Q: The target is adenosylcobinamide kinase from Bacillaceae: MHFVTGGAFNGKSNWVKDFYQLEDTPHLWISAYRGAELPAGIVEWEKKDVVVLEGMELWLKSMAGTSLDVREQWQTFLQAWKSWERGAEGRMLILIGSDITKGIVPIDAEERKWRDAAGWAFQDTAAAADQVDLVWYGIRQKLK

The starting antibody Fv, numbered sequentially along each chain, is: VH: EVQLEQSGAELMKPGASVKISCKATGYIFFKNELEWIKQRPGHSLEWIGEIDLRRGETYYNEKVKGKVTFTADASSNTAYMQLSSLTSEDSAVYYCARRFRPTRYWGQGTTLTVSS VL: DIELTQSPATLSVTPGDSVSLSCRASQSIISQLHWYQQKSHESPRLLIKYASELESGIPSRFSGSGSGTDFTLSINSVETEDFGVYFCQQSLQIYFTFGGGTKLDIK

A: All structures and outcomes here are computed predictions, not measurements.

Q: The first step is VL Glu55Tyr/Ile94Leu. Glu55 in CDR-L2 has no stable contact, while Ile94 in CDR-L3 rests against target Lys142 and Leu143, sharing a backbone hydrogen bond with the latter. Is predicted binding poorer, as my colleague thinks?

A: Yes, it is, so the starting design remains the template. VL Leu94 also reaches target Lys144 but loses the backbone bond, which may contribute, though neither mutation is isolated.

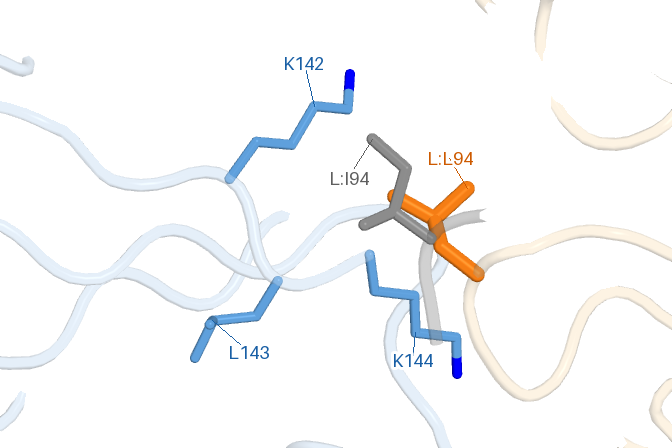
VL Ile94Leu beside target Lys142, Leu143 and Lys144, with the old side chain gray, the new orange and the target blue. Here and below, any dashes link polar atoms that lie close in one sampled model; some don't hold up in repeat predictions, and the text doesn't count them.

Q: In CDR-H1, Phe30 contacts target Tyr20, Thr25 and Val50. In CDR-H3, Arg101 forms salt bridges with target Glu85 and Asp130. Would VH Phe30Tyr/Arg101Lys be expected to bind less well than the template?

A: No, comparable binding is predicted, and the template stays. VH Tyr30 meets target Tyr20 and Met92, while VH Lys101 touches both acids without the salt bridges. Preserving a ring and a positive charge may suffice.

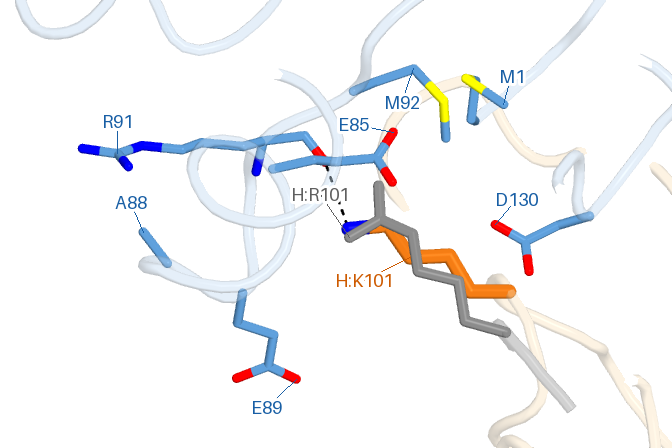
VH Arg101Lys near target Glu85, Arg91 and Asp130.

Q: Phe29 in CDR-H1 lies against target Val50, Gly90 and Met92, and Tyr105 in CDR-H3 makes no lasting contact. Does VH Phe29Leu/Tyr105Trp weaken modelled binding?

A: Yes, greatly, so both are dropped. No reliable bound structure emerges. Leucine may cover that nonpolar patch poorly, or tryptophan may disturb its loop.

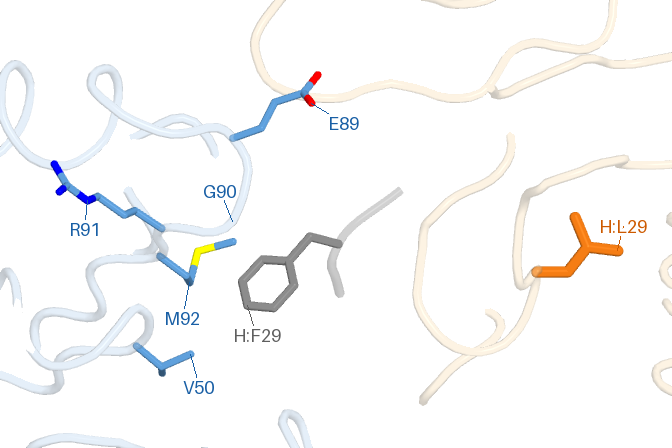
VH Phe29Leu overlaid on the template's pose, near target Val50, Gly90 and Met92.

Q: VH Ile28Arg/Arg101Lys changes a CDR-H1 residue without steady contacts and, again, the partner of target Glu85 and Asp130. Is it predicted to be a stronger or weaker candidate?

A: Stronger, the prediction suggests, and it becomes the template. VH Lys101 hydrogen-bonds to the target backbone at Glu89 as well as Arg91, and VH Glu33 gains a salt bridge to target Arg140. VH Arg28 finds no consistent partner, but an indirect contribution remains possible.

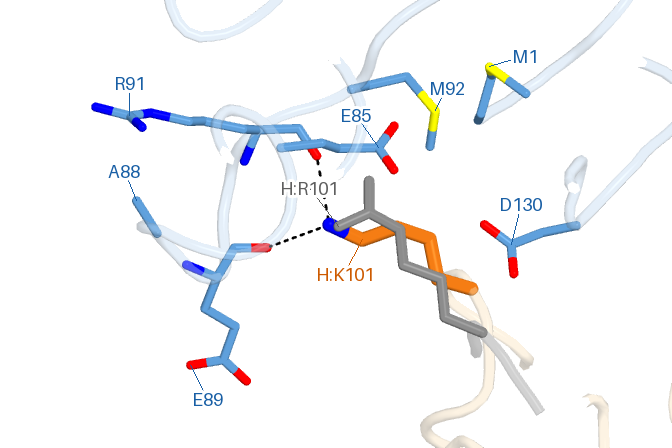
VH Arg101Lys near target Glu85, Glu89, Arg91 and Asp130.

Q: VH Phe30 now leans on target Tyr20, and Glu53 in CDR-L2 pairs with target Arg86. True or false: VH Phe30Met/VL Glu53Lys weakens computed binding.

A: True, predicted binding falls sharply, and the template stands. The bound arrangement is uncertain, but lysine could repel target Arg86, and methionine lacks a ring to set against target Tyr20.

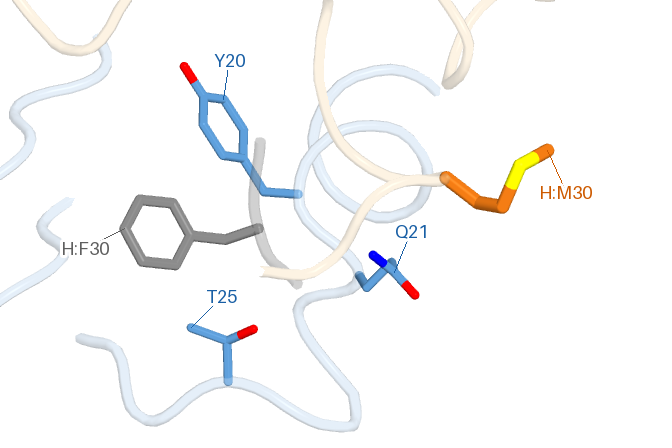
VH Phe30Met overlaid on the template's pose, near target Tyr20, Gln21 and Thr25.

Q: VH Phe30Tyr/VL Ser31Asp changes that same neighbor of target Tyr20, plus a CDR-L1 serine with no regular contact. Is it predicted to bind more poorly, as my colleague believes?

A: No, modelled binding is comparable, and neither is kept. VH Tyr30 contacts target Tyr20, Val50 and Met92, again suggesting that either ring serves. VL Asp31 only grazes target Lys82 and Arg86.

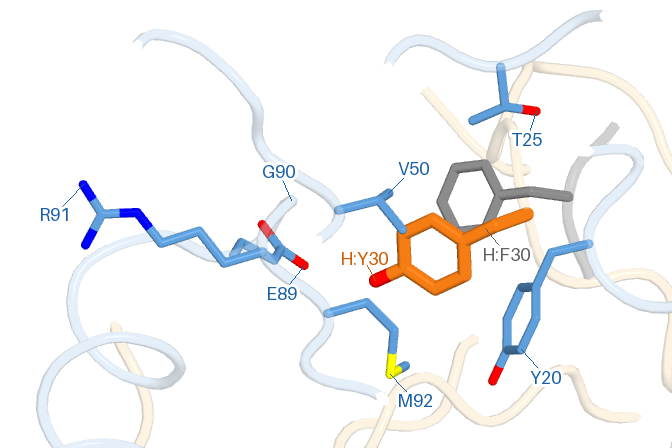
VH Phe30Tyr near target Tyr20, Val50 and Met92.

Q: Asp52 in CDR-H2 brushes target Phe19, and VL Ile94 contacts target Lys142 and Leu143. Would VH Asp52His/VL Ile94Leu be expected to bind less well?

A: No, better binding is predicted, making this the template. VH His52 packs against target Phe19, where a ring plausibly suits better than a carboxylate. VL Leu94 adds target Lys144, and this time has no backbone bond to lose. Either mutation could be responsible.

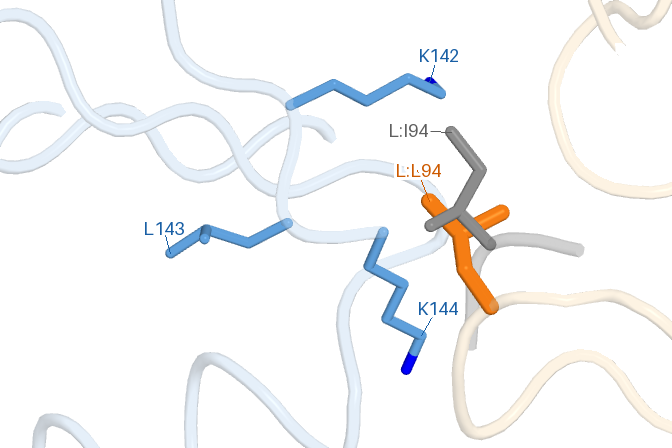
VL Ile94Leu beside target Lys142, Leu143 and Lys144.

Q: VH Phe30 still meets target Tyr20, and Glu50 in CDR-H2 forms a salt bridge with target Lys142. Is VH Phe30Met/Glu50Gln predicted to make a weaker binder?

A: Yes, a far weaker one by prediction, so it is discarded. No trustworthy complex results. Losing the ring, the charge that complements target Lys142, or both could explain it.

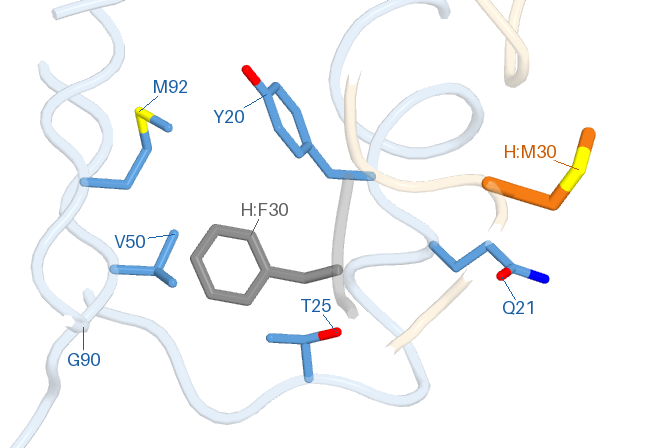
VH Phe30Met overlaid on the template's pose, near target Tyr20, Thr25 and Val50.

Q: Pro102 in CDR-H3 skims target Asp130, and VL Ser31 has no steady partner. Is VH Pro102Ala/VL Ser31Asp modelled as a stronger or weaker candidate?

A: Stronger, as computed, and both enter the template. VH Ala102 only skims target Asp130, VL Asp31 just reaches target Arg86, and some contacts elsewhere disappear. The contacts do not explain this gain.

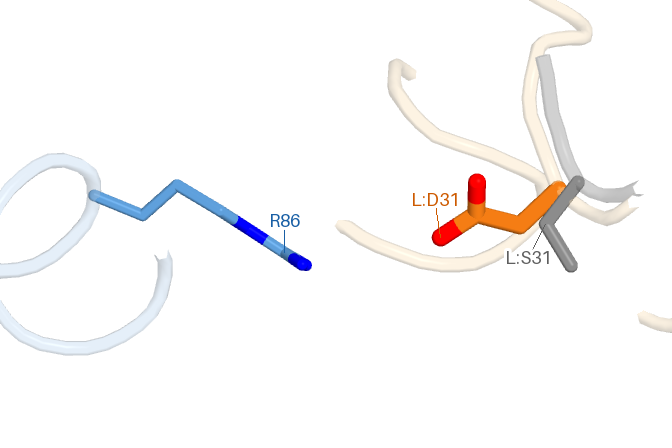
VL Ser31Asp near target Arg86.

Q: VH Phe30 now touches target Tyr20 and Thr25. Tyr50 in CDR-L2 lies against target Arg86 and hydrogen-bonds to target Asp130. True or false: VH Phe30Leu/VL Tyr50Phe weakens predicted binding.

A: True, so the template holds. VH Leu30 shifts to target Val50 and Gly90. VL Phe50 keeps target Arg86 but has no hydroxyl for target Asp130. Either change could hurt.

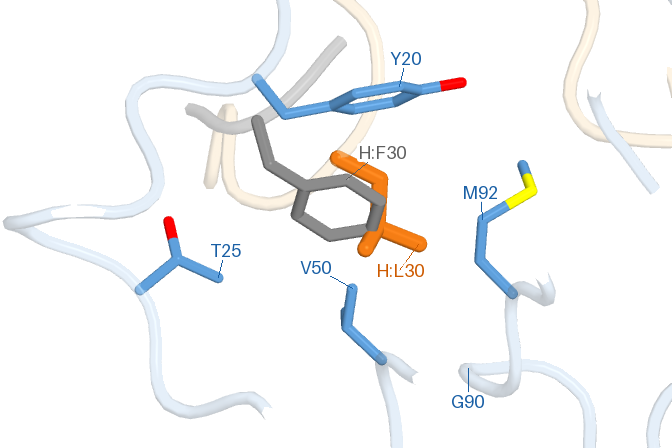
VH Phe30Leu near target Tyr20, Thr25, Val50 and Gly90.

Q: Glu33 in CDR-H1 engages target Phe19, Gln131 and Arg140, while VH Glu50 pairs with target Lys142. Is VH Glu33Pro/Glu50Ile expected to bind more poorly, as my colleague suspects?

A: Yes, much poorer binding is predicted, and both are rejected. The antibody cannot be placed reliably. Removing the acids facing these basic residues is probably costly, and proline may also distort the loop.

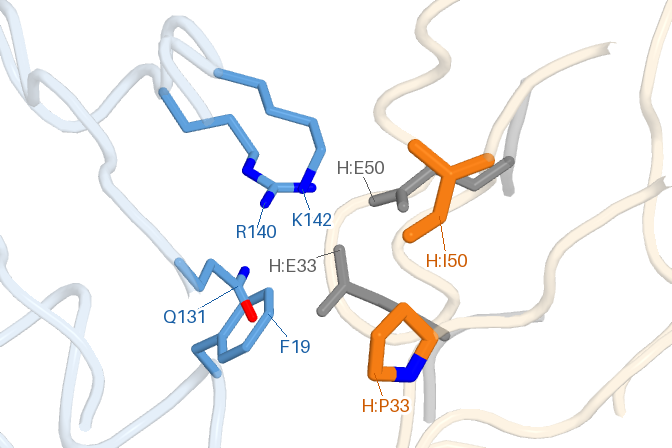
VH Glu33Pro/Glu50Ile overlaid on the template's pose, near target Phe19, Gln131, Arg140 and Lys142.

Q: VL Asp31 grazes target Arg86, and VL Tyr50 holds target Arg86 and Asp130. Would VL Asp31Tyr/Tyr50Thr be expected to bind less well?

A: Yes, predicted binding is far weaker, leaving the template unchanged. VL Tyr31 merely brushes target Gln79, and VL Thr50, probably too short, loses both partners.

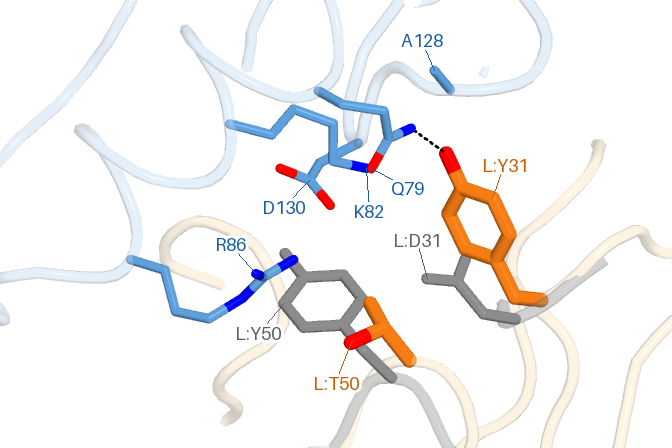
VL Asp31Tyr/Tyr50Thr near target Gln79, Arg86 and Asp130.

Q: Gln32 in CDR-L1 lightly touches target Lys82, Ala127 through Asp130, and Lys144. VL Tyr50 still spans target Arg86 and Asp130. Does VL Gln32Phe/Tyr50Asn weaken modelled binding?

A: Yes, the computed loss is large, so neither stays. VL Phe32 covers target Ala127 through Ala129, and VL Asn50 retains target Arg86. However, the hydrogen bond to target Asp130 disappears, as does one from the VL Ser91 backbone to target Lys144. These losses may outweigh the added packing.

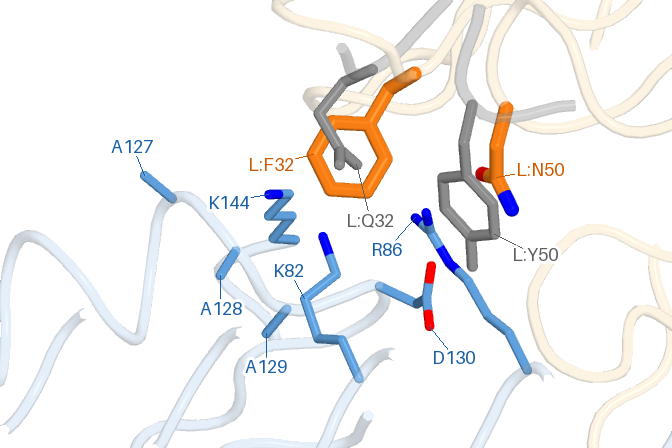
VL Gln32Phe/Tyr50Asn near target Arg86, Ala127, Asp130 and Lys144.

Q: In CDR-H2, Arg55 forms a salt bridge with target Asp18 and rests on target Phe19, while Tyr59 lies along target Lys142. Is VH Arg55Leu/Tyr59Glu predicted to be stronger or weaker?

A: Weaker, the prediction suggests, and it is set aside. VH Leu55 keeps target Phe19 but cannot form the salt bridge, and VH Glu59 hardly reaches target Lys142. A complementary charge may not replace the ring's packing.

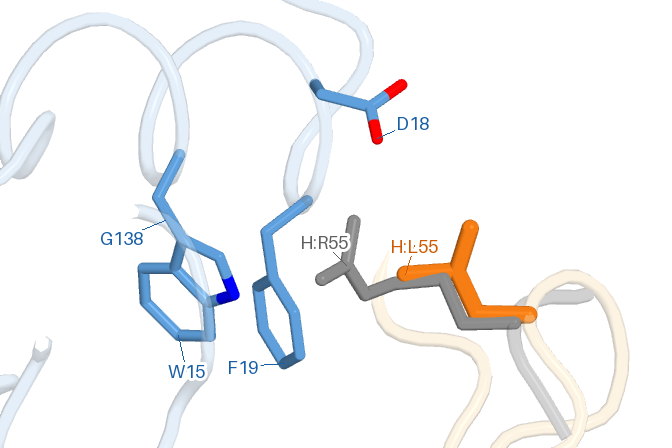
VH Arg55Leu near target Trp15, Asp18 and Phe19.

Q: Which design is best overall?

A: The one carrying VH Ile28Arg/Asp52His/Arg101Lys/Pro102Ala and VL Ser31Asp/Ile94Leu. It has a confidently modelled interface and is predicted to bind far better than the start.

Its sequence is: VH: EVQLEQSGAELMKPGASVKISCKATGYRFFKNELEWIKQRPGHSLEWIGEIHLRRGETYYNEKVKGKVTFTADASSNTAYMQLSSLTSEDSAVYYCARRFKATRYWGQGTTLTVSS VL: DIELTQSPATLSVTPGDSVSLSCRASQSIIDQLHWYQQKSHESPRLLIKYASELESGIPSRFSGSGSGTDFTLSINSVETEDFGVYFCQQSLQLYFTFGGGTKLDIK

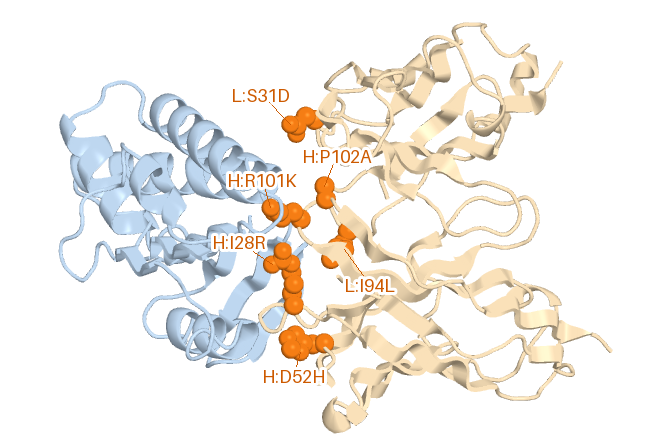
The final complex, with the target pale blue, the binder pale orange and side chains that differ from the start as orange spheres.

Q: What does this target want from a binder?

A: The predictions favor rings at VH 29, 30 and 52, around target Phe19, Tyr20 and Thr25, and at VH 59 against target Lys142. They favor matched charges too: acids at VH 33, VH 50 and VL 53 for target Arg140, Lys142 and Arg86 respectively, and arginine at VH 55 for target Asp18. Lysine suits VH 101, bonding to the target backbone, and leucine fits VL 94 along the target's C-terminus. At VL 50, tyrosine offers both a ring for target Arg86 and a hydroxyl for target Asp130.

Because the mutations come in pairs, these individual roles are inferences. Still, the predictions argue against nonaromatic residues at VH 29 or 30, removing or reversing those paired charges, and replacing VL Tyr50.